# Nanobody edits at the strand and helix surface of a DRBM domain

The binder covers an exposed β-strand and the neighboring helix of a DRBM domain-containing protein from Actinidia. It is a nanobody whose CDR3 loop pairs with the strand, while its framework and other loops face the helix. All structures and binding effects here are computed, and none has been tested experimentally.

Target sequence: MASSKSRLYEICAAKHWHPPSFECCEDGPSHKKLYAFKVTIEVQLEGSTTILECHGAPKSKKKMAEQHATEGALWSVSAGSNYVG

Starting nanobody: ELQLVESGGGLVQAGGSLTVSCAASGRTSSIIIMGWSRQAPGKERELVAGIKRDGSTFYADSVKGRFTISRDNAKNTLYLQMNSLKPEDTAMYYCAALLLLGATITRPRVYPYWGQGTQVTVSG

Backbone model:
């Protein structure tokens, strides 16, 4: 079963975009550590470049934080090119 | 803050139909996409359907032709009409909203929200 992260890499490759970038931040004391991810995608559209930044919610488990942000990025790229309203 | 509340889940026979709803409240003016994801037991959450601010829709291949997403902007309510249901559609269905936090045209910053889910079980 392909993960959400693997699906995002596949979409970027199919569209001939750079691979997605993942950044993790952690905060809080060790017994209440929270993790949050930012997923950045360089979206290439006919003669222009858009830098999509998807910010995930803080989660107590790092994999959950990564999944949250990754799913948001998948939503964004699945919707196509109309991110600015 | 944004709140998403799903309803309408239940048990249905294969071949049947069901509609699930999602009521949104709070920071609804920042929403640029609303939609549905689902998570079956032992699987990762997957995108099902979405609707953009301009009204255009998109669907996962596994549900095209069977599911219809719609919304009532006056009530900030999202619907998913599910027809020709199959046992593999059994999952927790989560309302999703993608918020635009702040952006220039070239650097949109987005944030996803999920509801707590409503269970759909297809027997047969």
């Amino acid at each position: 079963m392909a993960s959400s992260k693997s699906r995002l890499y596949e979409i970027c490759a199919a569209k001939h975009w750079h691979p997605p970038s993942f950044e993790c931040c952690e905060d809080g004391p060790s017994h209440k550590k929270l993790y949050a991810f930012k997923v950045t995608i360089e979206v290439q559209l006919e003669g222009s470049t858009t830098i999509l930044e998807c910010h995930g919610a803080p989660k107590s488990k790092k994999k959950m934080a990564e999944q949250h942000a990754t799913e948001g990025a998948l939503w964004s790229v699945s919707a196509g090119s109309n991110y600015v309203g | 803050e944004l709140q998403l509340v799903e309803s309408g889940g239940g048990l249905v026979q294969a071949g049947g139909s069901l509609t699930v709803s999602c009521a949104a409240s709070g920071r609804t003016s920042s929403i640029i996409i609303m939609g549905w994801s689902r998570q079956a037991p032992g699987k990762e959450r997957e995108l099902v359907a979405g609707i953009k601010r301009d009204g255009s829709t998109f669907y996962a291949d596994s549900v095209k032709g069977r599911f219809t997403i719609s919304r009532d902007n006056a009530k900030n309510t999202l619907y998913l009409q599910m027809n020709s249901l199959k046992p593999e559609d059994t999952a927790m269905y989560y309302c999703a909203a993608l918020l635009l936090l702040g952006a220039t045209i070239t650097r949109p910053r987005v944030y996803p929200y999920w509801g707590q889910g409503t269970q759909v079980t297809v027997s047969g």

Numbering is sequential along each chain and follows no antibody scheme. Each round edits the current lead, initially the starting nanobody, and is compared with it.

## The CDR3 approach and the target strand

Round 1 makes I105P in CDR3, where Ile105 only grazes target Thr50 and Val84. Predicted affinity is about the same. Pro105 has no steady contact and the pose shifts, suggesting that the isoleucine contributes little.

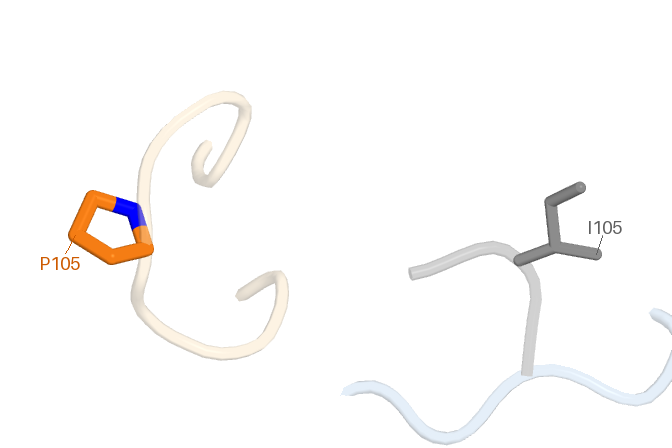
I105P, with the old binder laid onto the new pose, the old side chain gray and the new one orange; target residues, blue in close-ups, are too distant to appear. Dashes in these pictures mark polar contacts in a single prediction; the text goes by what most predictions agree on, which may be fewer bonds.

Round 2 replaces the same lightly engaged isoleucine through I105R. Again, predicted affinity hardly moves. The pose shifts and Arg105 finds no lasting partner, consistent with a tolerant position at the rim.

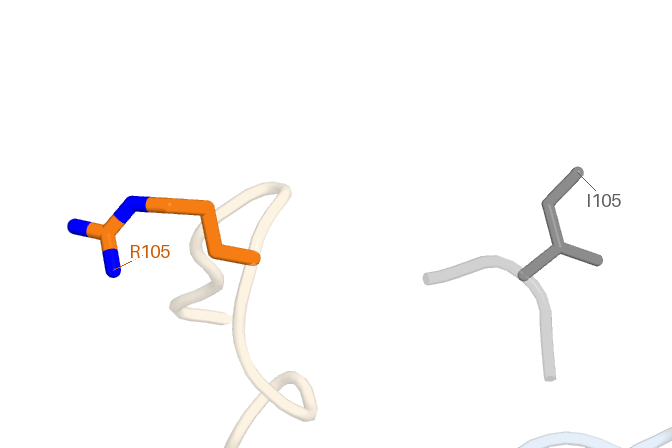
I105R, with the old binder laid onto the new pose and no target residue in range.

Round 3 combines I32V/T104W/R107K. Binder Ile32 contacts target Tyr83, Thr104 has no steady partner, and Arg107 lies against target Ile51 and forms a salt bridge with Glu53. The set is predicted to weaken binding. In a shifted pose, Val32 keeps its contact, Trp104 makes none, and Lys107 meets target Thr49 and Ile51. The lost salt bridge is a plausible cause, though it is not isolated.

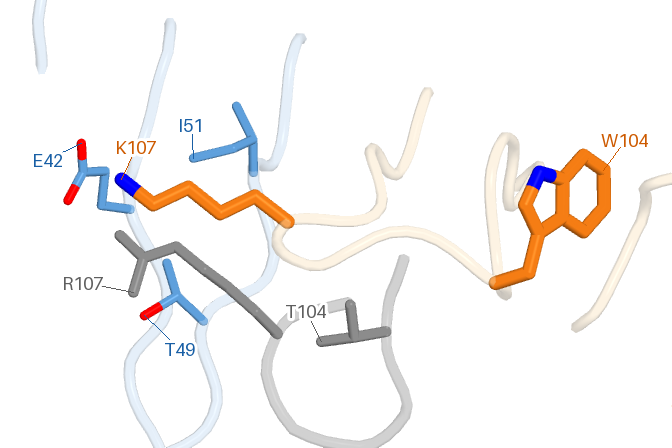
R107K and T104W with target Glu42, Thr49 and Ile51.

Round 4 tests I32W/F58H/V110N. Binder Ile32 touches target Tyr83, and Phe58 covers target Trp75, Ser78 and Ala79. Binder Val110 rests on target Leu52 and Cys54, with backbone hydrogen bonds to Glu53 and His55. Predicted affinity decreases sharply. No reliable pose emerges, so a polar asparagine at a hydrophobic site is only one possible explanation.

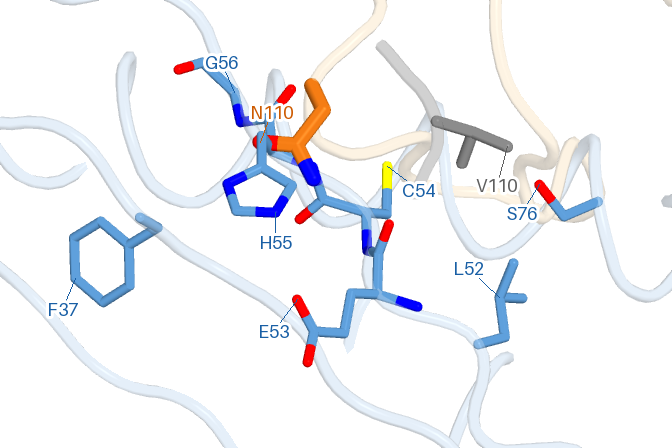
V110N laid onto the earlier pose, with target Phe37, Leu52 through Gly56, and Ser76.

## CDR2 and the end of the target helix

Round 5, F58Y, adds a hydroxyl to the ring covering target Trp75, Ser78 and Ala79. This edit is expected to hurt. The pose shifts, and Tyr58 lies against target Ala79, Asn82 and Tyr83, perhaps because the original site accommodates the hydroxyl poorly.

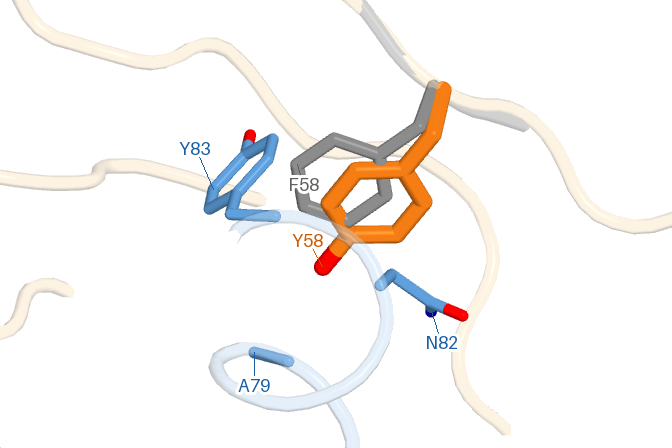
F58Y with target Ala79, Asn82 and Tyr83.

Round 6 introduces R53Q/D54N/T104I. Binder Arg53 and Asp54 brush target Gly85 and Asn82, respectively, while Thr104 is unengaged. Predicted affinity is lower. The pose shifts and none of the new residues holds a contact, but such faint original contacts leave the decrease unexplained.

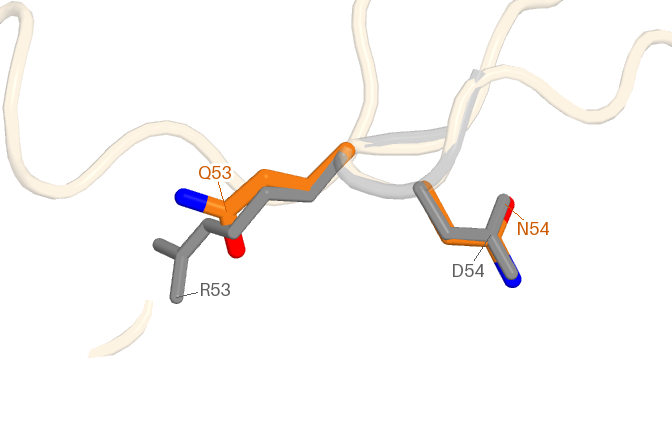
R53Q and D54N, with the old binder laid onto the new pose and no target residue nearby.

## CDR3 along the strand edge

Round 7 applies R53Y/I105L/Y111L. Binder Arg53 grazes target Gly85, Ile105 grazes target Thr50 and Val84, and Tyr111 lies across target His55, Gly56 and Ala57. Predicted affinity decreases. In the shifted pose, Tyr53 reaches target Tyr83, Leu105 is unengaged, and Leu111 only skims target Glu53. No single edit can be blamed.

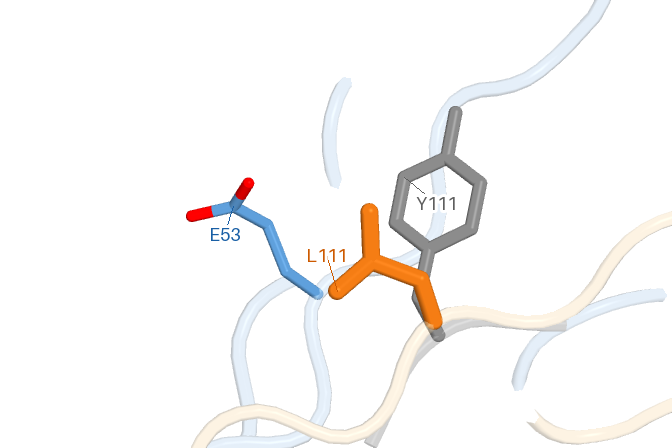
Y111L beside target Glu53.

Round 8 makes T106M at a threonine whose backbone hydrogen-bonds to that of target Ile51. The edit is predicted to weaken binding. Met106 has no steady contact, the pose shifts, and binder Pro108 loses its backbone bond to target Glu53. The β-branched threonine may help keep this segment extended for strand pairing.

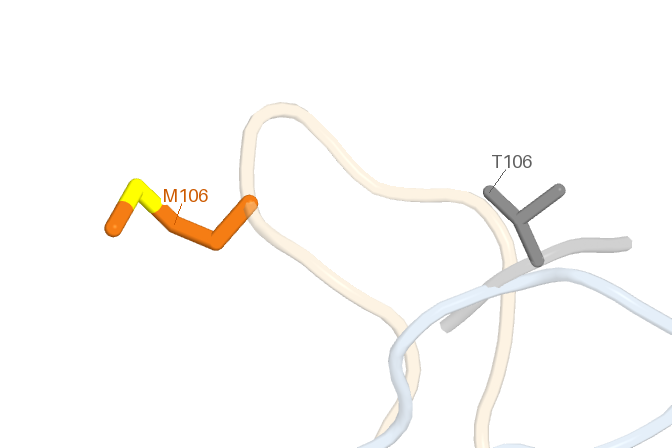
T106M, with the old binder laid onto the new pose and no target residue close enough to draw.

In round 9, Y111A removes the ring lying across target His55, Gly56 and Ala57. Predicted affinity is essentially unchanged, and the starting nanobody remains the current lead. Ala111 only brushes target Leu52 and Glu53, while binder Pro108 and Val110 gain backbone bonds to target Ile51 in a shifted pose. The ring appears dispensable, possibly because the rearranged pairing compensates.

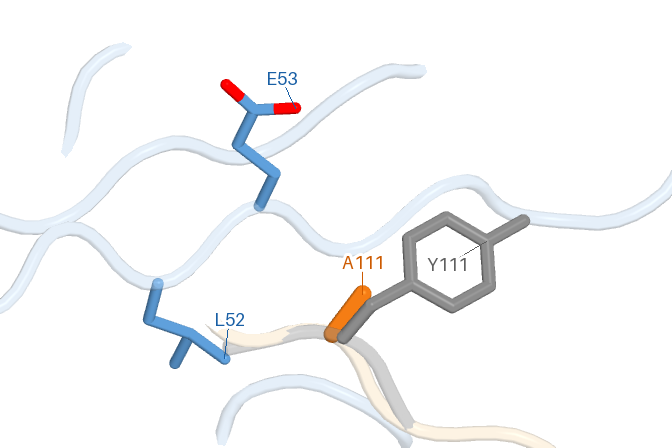
Y111A with target Leu52 and Glu53.

Round 10 tests P108I. Binder Pro108 contacts target Thr50, Leu52 and Tyr83 and shares a backbone hydrogen bond with Glu53. Predicted affinity increases, and this variant becomes the current lead. Ile108 gives up Tyr83, keeps the other contacts and adds a backbone bond to target Ile51, while binder Leu101 reaches target His55. Unlike proline, isoleucine has a backbone NH to donate, which probably extends the pairing between strands.

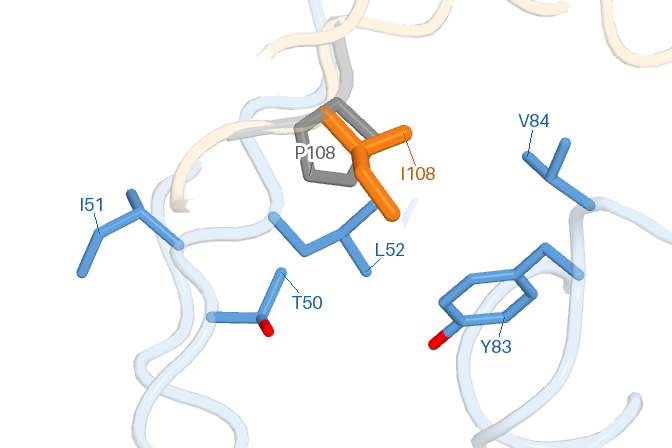
P108I with target Thr50, Ile51, Leu52, Tyr83 and Val84.

## Around target Trp75 and His55

Round 11 combines G35R/F58S/Y111L. Binder Gly35 skims target Trp75, Phe58 rests on target Ser78 and Ala79, and Tyr111 spans target His55 to Ala57. Together the edits are expected to hurt. Arg35 presses against Trp75, Ser58 disengages, and Leu111 retains His55 and Gly56. Binder Leu47 loses its contact with Trp75, so crowding by the arginine may contribute.

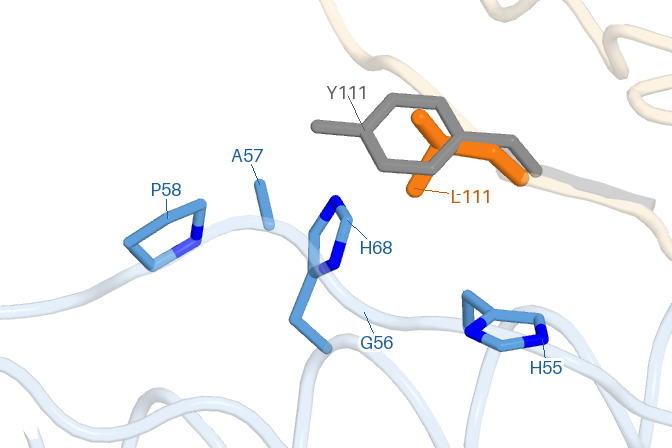
Y111L with target His55, Gly56, Ala57, Pro58 and His68.

Round 12 makes I33A/V110L/Y111A. Binder Ile33 contacts target Trp75, Val110 sits on target Leu52 and Cys54, and Tyr111 covers target His55 to Ala57. Predicted affinity stays about level, and the edits are not kept. Both alanines make only faint contact, while Leu110 retains Leu52 and the backbone bonds to target Glu53 and His55. Preserved strand pairing may explain the tolerance.

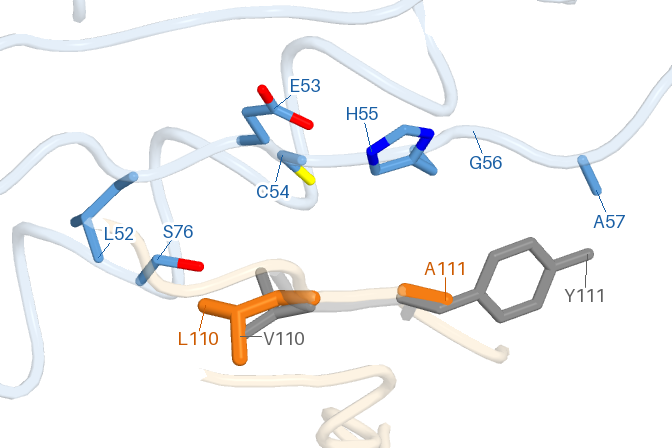
V110L and Y111A with target Leu52 through Ala57, and Ser76.

## The helix face opposite CDR2 and the CDR3 base

Round 13 introduces K52R/L98V/I105T. Binder Lys52 hydrogen-bonds to the backbone of target Ala79, Leu98 contacts target Trp75 and Ser76, and Ile105 grazes target Thr50. The combination is predicted to strengthen binding and is carried forward. Arg52 bonds to the backbone of target Ser78 and lies against Ala79, Val98 keeps Trp75, and Thr105 remains peripheral. Binder Ser37 also gains a hydrogen bond to target Glu71. A longer donor and a smaller hydrophobic residue may suit the helix better, although their effects are not separated.

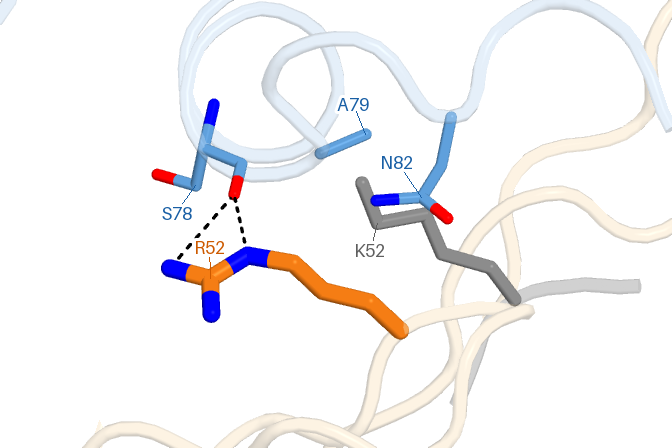
K52R with target Ser78, Ala79 and Asn82.

Round 14, R52L/V98Q/T105N, replaces the arginine at target Ser78 and Ala79, the valine on Trp75 and the threonine near Thr50. Predicted affinity is much lower. Leu52 touches target Tyr83, and Asn105 has no steady partner. Gln98 keeps Trp75 and hydrogen-bonds to target Ser76 and the Gly72 backbone. These new bonds may not repay the cost of burying a polar group and losing the arginine's bond.

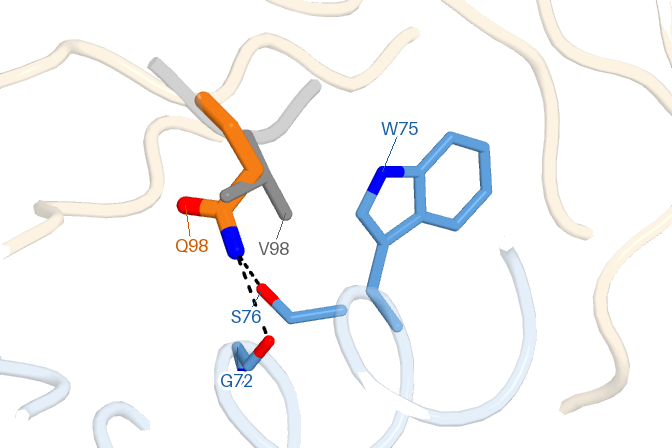
V98Q with target Gly72, Trp75 and Ser76.

Round 15 applies G35S/V98T/L100I. Binder Val98 rests on target Trp75, which Gly35 only skims, and Leu100 grazes target Tyr83. The edits are expected to hurt considerably. Ser35 and Ile100 remain marginal, and Thr98 merely brushes target Trp75 and Ser76. Threonine resembles valine in shape, so polarity at position 98 is again a suspect, though not an isolated one.

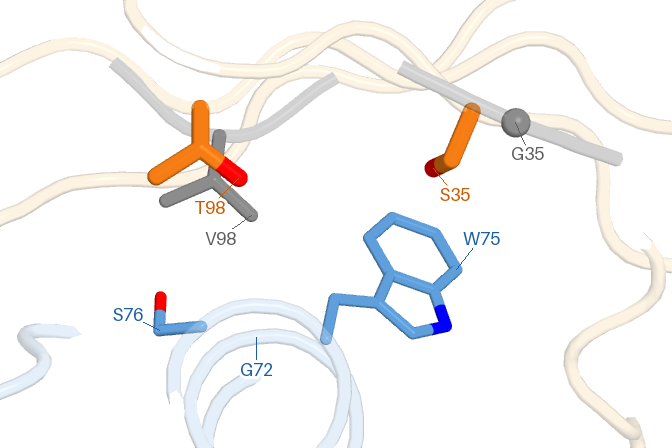
V98T and G35S with target Gly72, Trp75 and Ser76.

Round 16 tests S29F/D54G/F58V. Binder Ser29 is unengaged, Asp54 touches target Asn82 and bonds to it through its own backbone, and Phe58 contacts target Trp75 and Ser78. Predicted affinity is higher, making this the current lead. Phe29 and Gly54 hold no contacts, and Val58 just reaches Ser78. Elsewhere, binder Ile33 and Arg52 engage target Ser76, and binder Trp114 meets target Met64. The edited residues' own contacts do not explain the gain, which may come from their neighbors resettling.

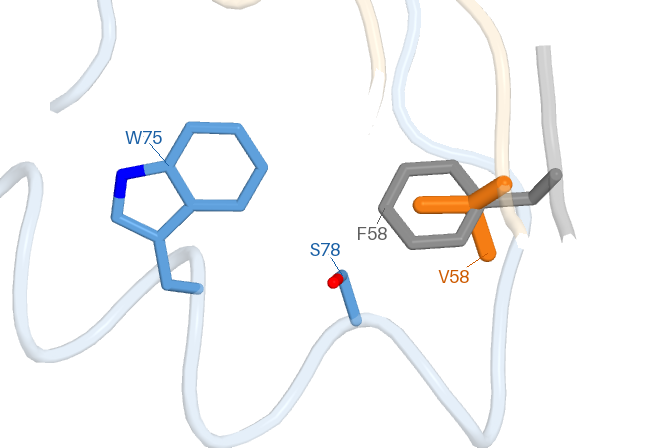
F58V with target Trp75 and Ser78.

## The seam between strand and helix

Round 17 makes G50L/R52H/V110F. Binder Gly50 skims target Trp75, Arg52 touches target Ala79 and bonds to the Ser76 backbone, and Val110 sits on target Leu52 and Cys54. The set is predicted to weaken binding greatly. Leu50 contacts Trp75 and Ala79, His52 bonds to the backbone of target Asn82, and Phe110 additionally reaches target Ser76 and Tyr83. Binder Ser37 and Leu47 lose target Glu71, suggesting that the added bulk disturbs the fit against the helix.

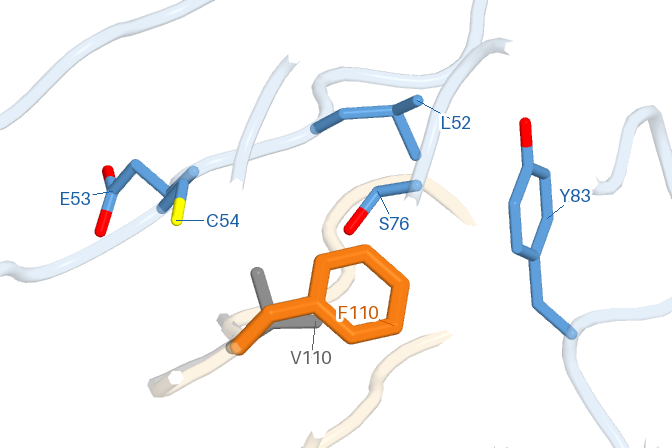
V110F with target Leu52, Glu53, Cys54, Ser76 and Tyr83.

Round 18 combines V98L/I108P/V110F. Binder Val98 contacts target Trp75, Ile108 pairs with target Ile51 and Glu53, and Val110 rests on target Leu52 and Cys54. Predicted affinity decreases steeply. Leu98 moves to target Ser76, Pro108 lacks the Ile51 bond, and Phe110 trades Cys54 for target Tyr83. Binder Arg109 also loses its salt bridge to Glu53. Reduced strand pairing and an oversized residue at 110 probably both contribute.

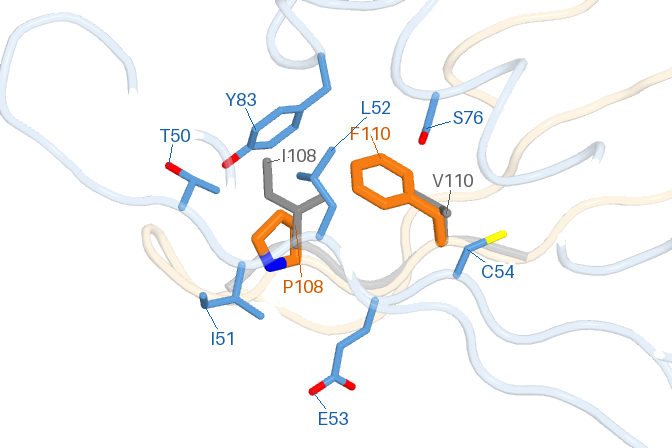
V110F and I108P with target Thr50 through Cys54, Ser76 and Tyr83.

## The whole interface

The best design is the lead from round 16, carrying S29F/K52R/D54G/F58V/L98V/I105T/P108I. Its predicted affinity is far higher than that of the starting nanobody, and its interface is modeled with confidence.

Final nanobody: ELQLVESGGGLVQAGGSLTVSCAASGRTFSIIIMGWSRQAPGKERELVAGIRRGGSTVYADSVKGRFTISRDNAKNTLYLQMNSLKPEDTAMYYCAAVLLLGATTTRIRVYPYWGQGTQVTVSG

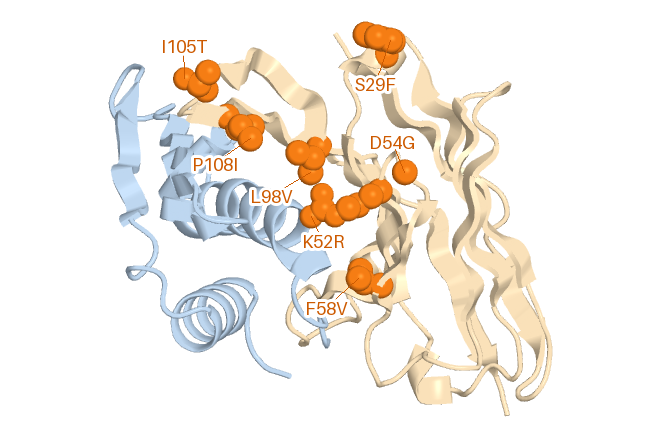
The final complex, with the target pale blue, the binder pale orange and side chains that differ from the start as orange spheres.

The predictions favor a CDR3 that pairs its backbone with target Ile51, Glu53 and His55. This pairing is served by threonine at binder position 106, a hydrophobic residue with a free NH such as isoleucine at 108, and valine or perhaps leucine at 110. Between them, binder Arg107 and Arg109 form salt bridges with target Glu53.

On the helix, the favored design surrounds target Trp75 with nonpolar binder residues Ile33, Leu47, Ala96 and Val98, while binder Arg52 donates a hydrogen bond to the target backbone. Binder Ser37, Arg45 and Trp114 engage target Glu71, and binder Pro112 meets target His68, although these positions are never varied.

Binder position 105 tolerates varied side chains, and neither 111 nor 58 appears to need a ring. The predictions disfavor methionine at 106, proline at 108 and tyrosine at 58. On the less direct evidence of combined edits, they also disfavor polar residues at 98, asparagine or phenylalanine at 110, leucine or histidine at 52, and bulky replacements for the glycines at 35 and 50.